Target, a HAD domain-containing protein from Chitinibacteraceae: MDPKSSIFIYLDFDGVLHQDGEPAIDENGRLCKNPNLFCWLDDLQHVLNDFEDVRIIVSSDWRRLFEDETLIRLLGNVGSRFSGVVECTNSERYVEILQDASNRKIIYWLAIDDHESIEVAAPSDERLIFCRPDKGIGELAKQEELKQKIRALQKKIQSP
Starting binder, a minibinder of 79 residues: METLRERQRRAIDRLMRTDPVFQSSENRELVERFLSLLDNYDENPGSLADFRASLSEKERRLIREVEKAFRRVEAVFEQ

Predicted structure:
């Protein structure tokens, strides 16, 4: 597969694959278990099953703590699509993604994210899919938006 | 064998080395105080609440990032 003809998804975790915002430490100083982590991973998998050539670059803050092998394992059945992580900088999320895509010379990409810099830019940038942090990619409208945007990019690749 | 807490401490140490927000001695000291209070919670149950009440908004955001790192490490440890 020609790397320049592949479609890349910049994938956030918190607020996309599971709800963000729950306290991590309770009133007794103990970690709160969160049984819902990655609860929307299956939804992402179902969307991507129709699209063989879609690759994933991890943009999540989880990349600051873990090596690629751990990120691949956390991604379960979509982990085979893993193609790297966004380089950690001090820029806001949208800028980090733009810089990464430019550095990799990626032409065809989407970003799925709940960060405020993505929310602000999404009305003006078709590559961005803003998720509500309490619904993520579990929201059917976002799953349909992702499908339609992948198909639109596939058409561009076929008819540059 | 490395315990969950040892993994969490190692992750925080890595974060403090690599993220510029943790480069100030004041921020590092705040994080170390938080970690000490967590380690000694059973000995001083009210101290964590008092600590949280004393935080500025900026300090509260810093501590929230440490808490998120704890949860992420716990999630990986349980796999």
């Amino acid at each position: 597969m020609d790397p320049k003809s592949s479609i890349f998804i910049y994938l956030d975790f918190d607020g996309v694959l599971h709800q963000d915002g729950e306290p991590a430490i309770d009133e007794n100083g103990r970690l709160c278990k969160n049984p819902n982590l990655f609860c929307w991973l299956d939804d992402l998998q179902h969307v991507l099953n129709d699209f063989e050539d879609v690759r994933i670059i991890v943009s999540s803050d989880w990349r600051r703590l873990f090596e690629d092998e751990t990120l691949i394992r956390l991604l379960g059945n979509v982990g085979s699509r893993f193609s790297g992580v966004v380089e950690c900088t001090n820029s806001e999320r949208y800028v980090e993604i733009l810089q990464d895509a430019s550095n990799r010379k990626i032409i065809y990409w989407l970003a799925i994210d709940d960060h405020e810099s993505i929310e602000v830019a999404a009305p003006s940038d078709e590559r961005l899919i803003f998720c509500r942090p309490d619904k993520g990619i579990g929201e059917l409208a976002k799953q349909e938006e992702l499908k339609q945007k992948i198909r639109a990019l596939q058409k561009k690749i076929q008819s540059p | 064998m490395e315990t969950l807490r040892e993994r969490q401490r190692r992750a925080i140490d890595r974060l403090m080395r690599t993220d510029p927000v943790f480069q100030s001695s004041e921020n590092r000291e705040l994080v170390e105080r938080f970690l000490s209070l967590l380690d000694n919670y059973d000995e001083n149950p009210g101290s964590l609440a008092d600590f949280r009440a004393s935080l500025s908004e900026k300090e509260r955001r810093l501590i929230r990032e440490v808490e998120k790192a704890f949860r992420r490490v716990e999630a990986v440890f349980e796999q």

The site on the target combined greasy and charged surface. Trp62, Arg63, Arg64, Leu65, Thr70, Arg73 and Leu74 lay in helices, while Pro23, Ile25, Gly29, Leu31, Pro35, Leu37, Phe66, Glu67, Cys88 and Asn90 lay in loops. The starting binder met it mainly with helix 4, whose Arg72 paired with the target's Asp14 and whose Val73 and Val76 lay against Phe66. Helix 1 added a salt bridge from Arg14 to the target's Glu67, and the loop after it placed Pro20 on Asn90. Everything described here, structures and outcomes alike, was computed by a structural model; it is plausible but has not been tested by experiment.

The first candidate carried Tyr41Phe in helix 2 with Arg71Ile and Arg72Ile in helix 4. Predicted affinity rose, and it became the parent. Tyr41 had hydrogen-bonded to the backbone of Glu27, and Phe41 held no steady contact. Arg71 gave up hydrogen bonds to the backbone of Glu22 and Pro23, and Ile71 settled on Ile25 and Leu31. Ile72 lost the salt bridge to Asp14 but kept Trp62, Leu65 and Phe66 and added Pro23. Greasy side chains probably suit this patch better than arginines, though the three substitutions were not separated.

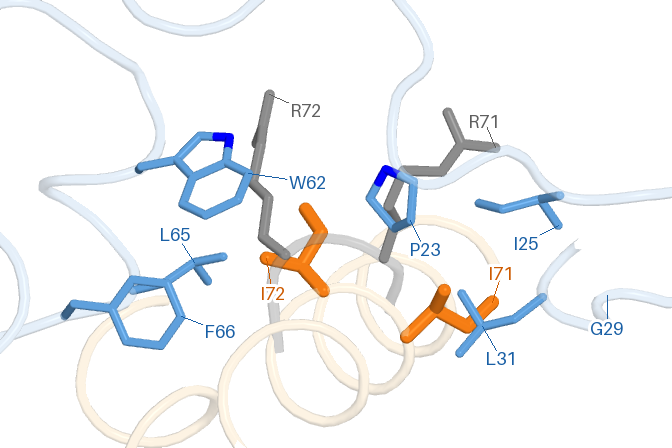
Close-up of Arg71Ile and Arg72Ile, with the old side chains in gray, the new ones in orange and the target's Pro23, Ile25, Gly29, Leu31, Trp62, Leu65 and Phe66 in blue. The close-ups each come from a single predicted structure, whose polar contacts are dashed; the description keeps to bonds found in a majority of the models.

Next came Thr18Glu, at the end of helix 1, and Pro20Lys, in the loop beyond it. Predicted affinity fell sharply. Thr18 had made a backbone hydrogen bond to the target's Arg64 and rested on Arg64 and Cys88; Glu18 kept only faint contact with either. Lys20 stayed on Asn90. The lost anchoring at position 18 may account for part of the drop.

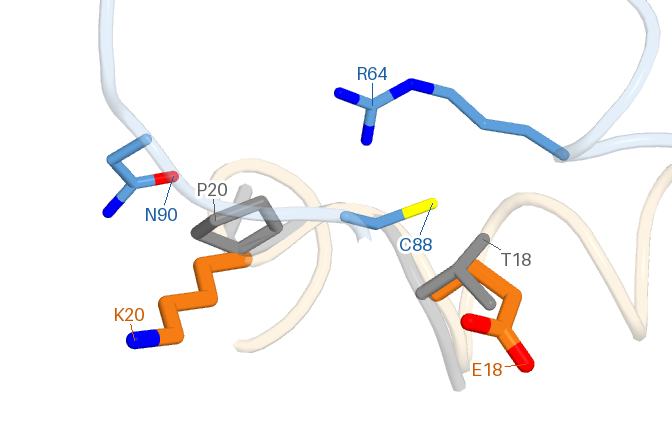
Close-up of Thr18Glu and Pro20Lys beside the target's Arg64, Cys88 and Asn90.

Another candidate combined Ala11Leu, Asp19Leu and Ile72Lys, and its predicted affinity dropped by a large margin. Leu11 reached Phe66 as well as Leu65, and Leu19 lay more firmly on Arg64. Lys72 formed a salt bridge with Asp14 and kept Trp62, Leu65 and Phe66, but lost Pro23. Meanwhile, Arg14 let go of several of its partners. A charged side chain was probably a poor fit in this largely greasy pocket, even with an acid in reach.

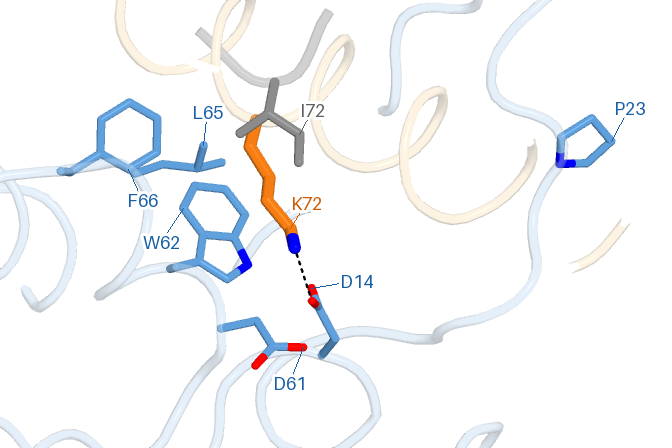
Close-up of Ile72Lys with the target's Asp14, Pro23, Asp61, Trp62, Leu65 and Phe66.

The following candidate changed helix 4 alone, with Ala69His, Ile72Pro and Val76Leu. Predicted affinity fell heavily, and the model could not place the binder reliably, so no new contacts can be read. In the parent, Ala69 touched Leu65, Ile72 covered Pro23, Trp62, Leu65 and Phe66, and Val76 met Trp62, Phe66 and Leu74. Proline tends to disrupt a helix, which may have contributed.

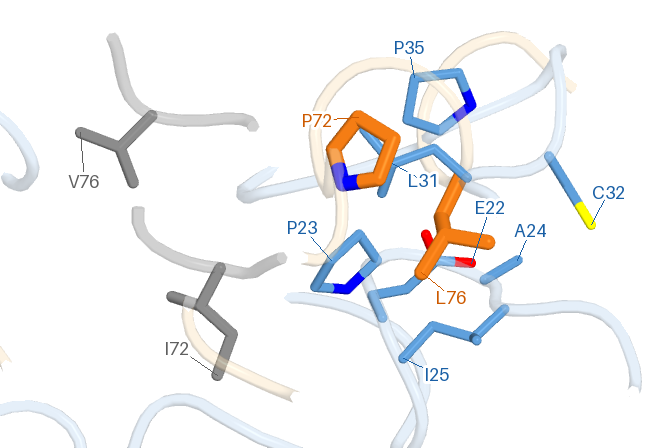
Close-up of Ile72Pro and Val76Leu, laid onto the earlier design's pose, with the target's Glu22, Pro23, Ala24, Ile25, Leu31, Cys32 and Pro35.

Ala11Leu, Ile71Phe and Val76Ala were then tried together, and predicted affinity again fell far below the parent's. This binder, too, lacked a trustworthy placement. The parent's Ala11 sat on Leu65, Ile71 on Ile25 and Leu31, and Val76 on Trp62, Phe66 and Leu74. Two of the substitutions added bulk and one removed it, so the fit may have suffered, but the model does not show which mattered.

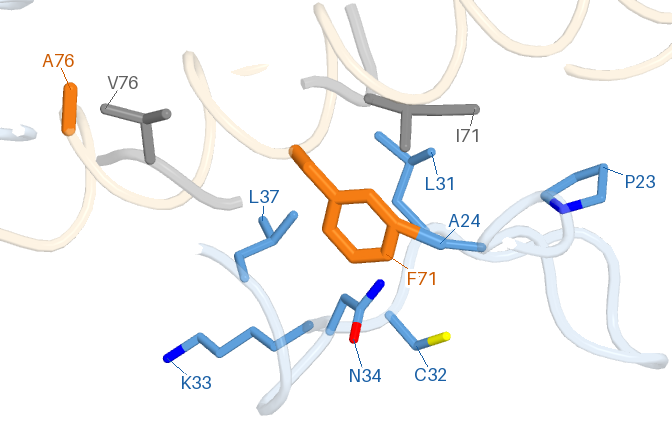
Close-up of Ile71Phe and Val76Ala near the target's Pro23, Ala24, Leu31, Cys32, Lys33, Asn34 and Leu37.

With Leu15Pro in helix 1, Pro20Ala in the loop and Val76Ile in helix 4, the predicted affinity took another large fall. Pro15 still touched Arg64 and Leu65 but lost Leu15's backbone hydrogen bond to Arg64. Ala20 no longer held Asn90, and Ile76 kept Leu74 while losing Trp62 and Phe66. Proline lacks the backbone hydrogen that other residues offer, a likely handicap at position 15.

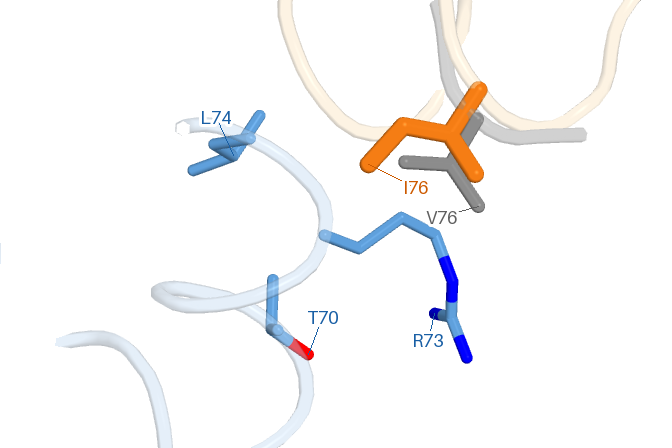
Close-up of Val76Ile, with the old binder laid onto the new pose, beside the target's Thr70, Arg73 and Leu74.

Arg14Tyr, Asp19Glu and Pro20Leu made up the next candidate, whose predicted affinity was much lower. Arg14 had hydrogen-bonded to the backbone of Arg63 and Phe66 and lain across Arg64, Leu65, Phe66 and Glu67; Tyr14 kept only Arg64. Glu19 gained a salt bridge with Arg64, and Leu20 stayed on Asn90. The new ion pair evidently did not offset the losses, of which Arg14's were the broadest.

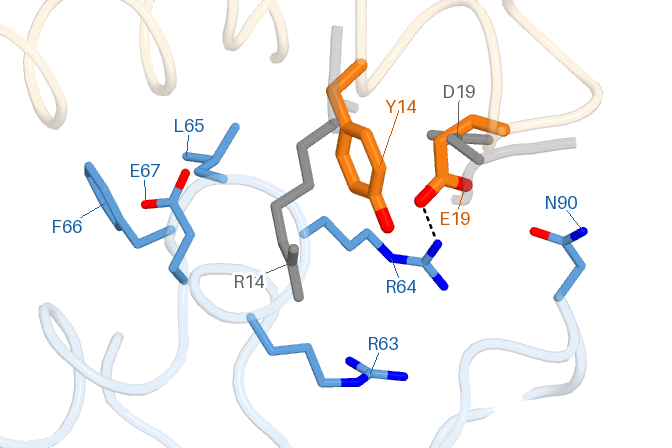
Close-up of Arg14Tyr and Asp19Glu with the target's Arg63, Arg64, Leu65, Phe66, Glu67 and Asn90.

A candidate with Arg14His and Ala75Gly followed, and predicted affinity fell steeply. His14 still lay on Arg64, Leu65, Phe66 and Glu67, but its hydrogen bond now went to the backbone of Arg64 rather than Arg63 and Phe66. Gly75 lost Ala75's contact with Pro23, and Thr18's backbone hydrogen bond disappeared. Glycine's lack of a side chain explains the lost contact, but these changes look small beside the size of the drop.

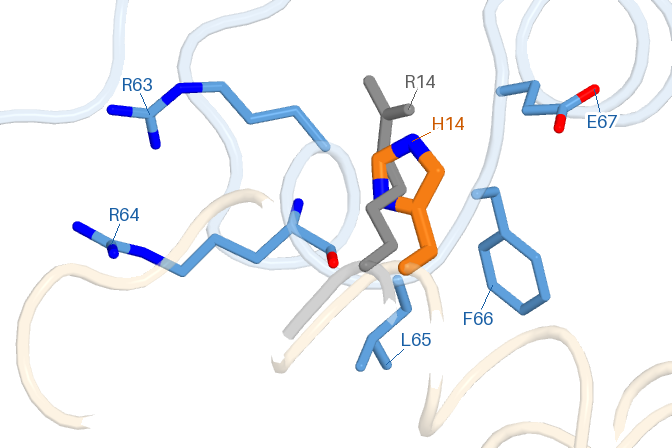
Close-up of Arg14His with the target's Arg63, Arg64, Leu65, Phe66 and Glu67.

Arg14Val was next paired with Pro20Asn. Predicted affinity fell, though less severely. Val14 only grazed Arg64 and made none of arginine's hydrogen bonds. Asn20 stayed on the target's Asn90 and added a hydrogen bond to it. A short, greasy side chain probably could not replace Arg14, whatever the loop gained.

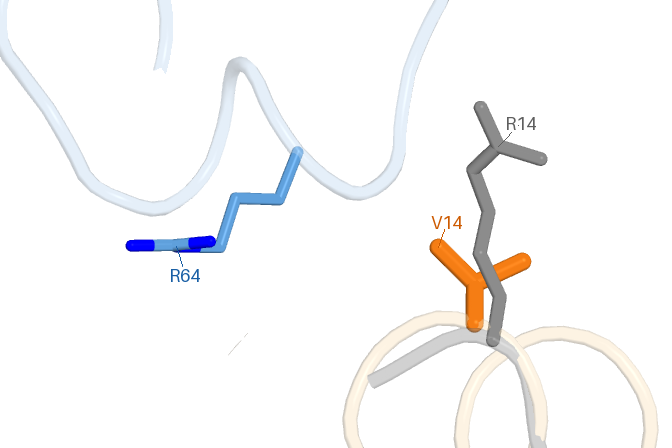
Close-up of Arg14Val, with the old binder laid onto the new pose, beside the target's Arg64.

Ala11Leu and Arg14Phe, both in helix 1, produced a large fall in predicted affinity. The model found no dependable placement, leaving only the parent's contacts to consider: Ala11 on Leu65, and Arg14 with its backbone hydrogen bonds and broad coverage. Phenylalanine cannot make those side-chain hydrogen bonds, which may be part of the reason.

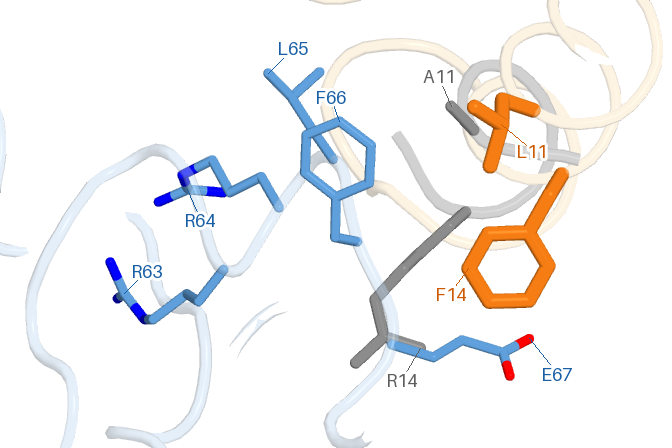
Close-up of Ala11Leu and Arg14Phe with the target's Arg63, Arg64, Leu65, Phe66 and Glu67.

Arg10Met, Asp19Glu and Phe77Leu came together in a candidate whose predicted affinity was far lower. Met10 lost Arg10's slight contact with the target's Glu67, while Glu19 lay more closely on Arg64. Leu77 no longer reached Phe66, which Phe77 had covered. Losing that aromatic contact may have hurt, but Ala11 also came away from Leu65.

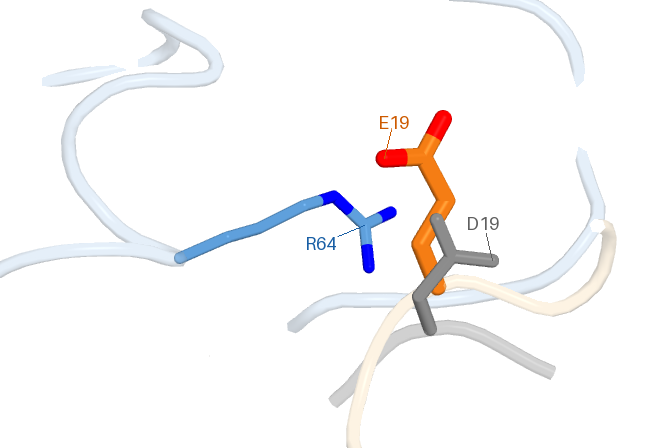
Close-up of Asp19Glu beside the target's Arg64.

Arg10Glu and Asp19Ala were then combined, and predicted affinity fell, but not drastically. Glu10 made no steady contact, and Ala19 touched Arg64 as faintly as Asp19 had. In helix 4, Ile72 lost Pro23 while Ile71 gained it. Glu10 placed a negative charge near the target's Glu67, where repulsion is a reasonable suspicion.

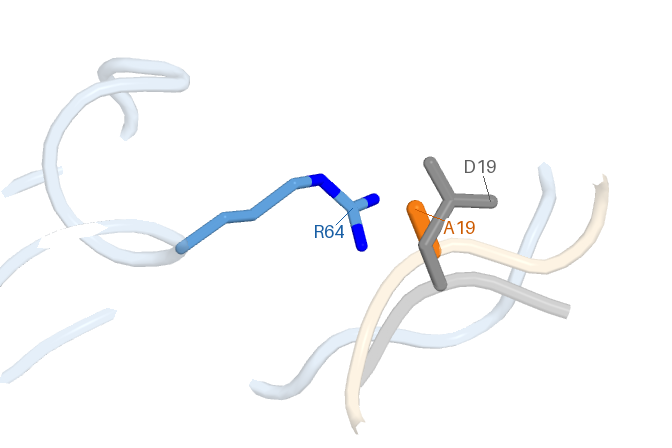
Close-up of Asp19Ala beside the target's Arg64.

The pairing of Leu15Val with Phe77Leu brought a large loss of predicted affinity. Val15 kept its contacts with Arg64 and Leu65 but not the backbone hydrogen bond to Arg64. Leu77 again failed to hold Phe66. The smaller side chain at each position may have filled the interface less well.

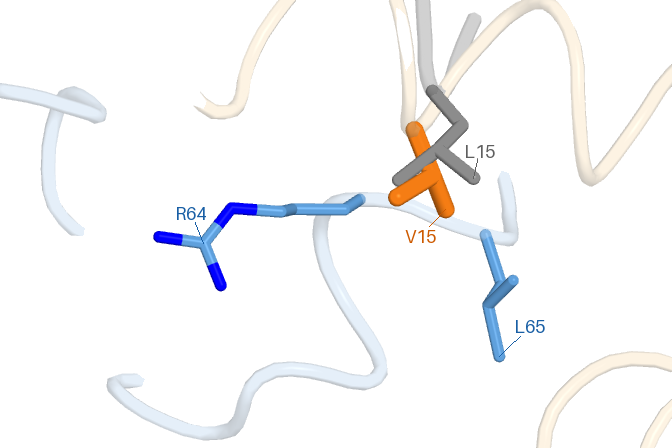
Close-up of Leu15Val with the target's Arg64 and Leu65.

Next, Pro20Ser in the loop was joined by Glu57Pro in helix 4. Predicted affinity rose, and this candidate became the new parent, carrying both substitutions forward. Ser20 stayed on Asn90 and added a hydrogen bond to it. Position 57 touched nothing before or after. Arg10 also gained a salt bridge with the target's Glu67. A small polar side chain appears to suit Asn90, although the share owed to Pro57 is unknown.

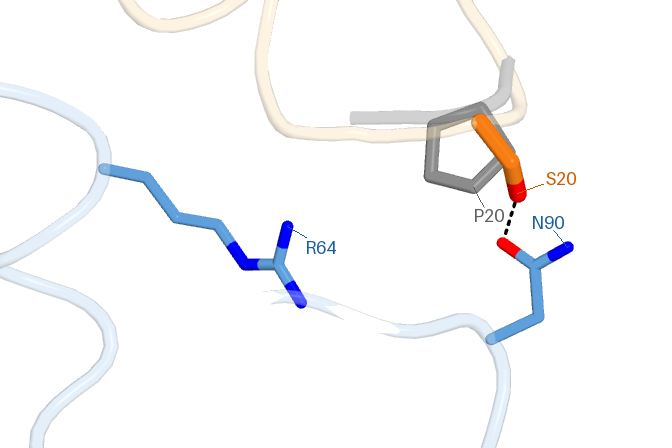
Close-up of Pro20Ser with the target's Arg64 and Asn90.

Against this parent, Asp19Asn and Ala49Phe were tested, and predicted affinity fell. Asn19 had a weaker hold on Arg64 than Asp19, and position 49, in helix 3, made no contact either way. Arg10 lost its salt bridge and Ile71 its contact with Ile25. Removing the negative charge beside Arg64 may have contributed.

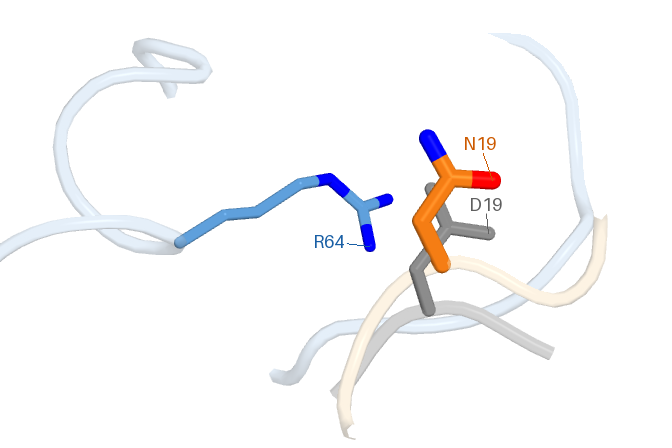
Close-up of Asp19Asn beside the target's Arg64.

Leu38Phe in helix 2 and Glu67Ile in helix 4 left predicted affinity essentially unchanged, so the parent stayed. Phe38 gained Ile25 and Leu31, and Ile67 gained Pro23 and Ile25, where neither original residue had steady contact. However, Arg10 lost its salt bridge and Ile71 moved off Ile25. The new greasy contacts were perhaps balanced by those losses.

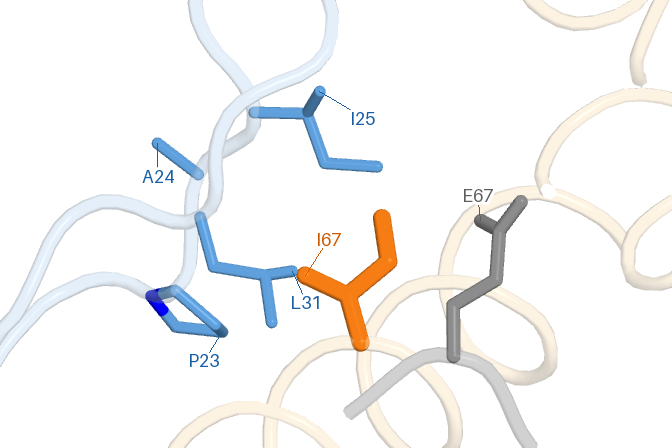
Close-up of Glu67Ile with the target's Pro23, Ala24, Ile25 and Leu31.

The best design overall was therefore the parent carrying Tyr41Phe, Arg71Ile, Arg72Ile, Pro20Ser and Glu57Pro, with a predicted affinity far above that of the starting binder.

Final binder: METLRERQRRAIDRLMRTDSVFQSSENRELVERFLSLLDNFDENPGSLADFRASLSPKERRLIREVEKAFIIVEAVFEQ

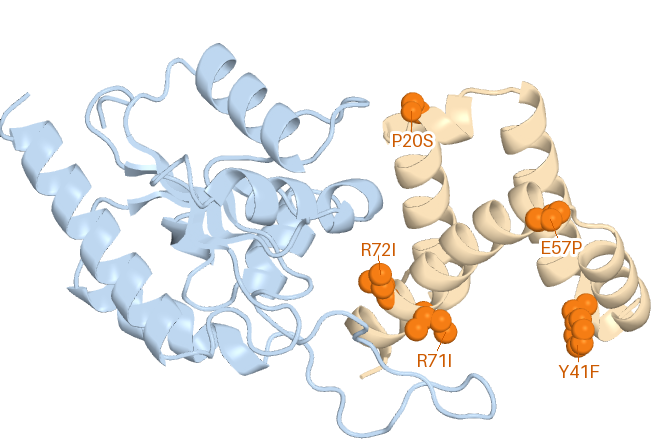
The whole final complex, with the target in pale blue, the binder in pale orange and the side chains that differ from the start as orange spheres.

Taken together, the predictions favor a greasy helix 4 against this target. Isoleucine at 71 and 72 covers Pro23, Ile25, Leu31, Trp62, Leu65 and Phe66, supported by Val76 and Phe77; lysine or proline at 72, and every replacement tried at 76 or 77, came in candidates that fell. Helix 1 should keep Arg14, whose long side chain reaches the backbone of Arg63 and Phe66, since tyrosine, histidine, valine and phenylalanine all accompanied losses. Small Ala11, Leu15 and Thr18 are also best left alone, with proline avoided at 15 and glutamate at 18. Arg10 is worth keeping for its attraction to the target's Glu67. In the loop, serine at 20 suits Asn90, and Asp19 is the safest choice beside Arg64. Because substitutions were always tested in combination, these are preferences for single positions, not proven rules.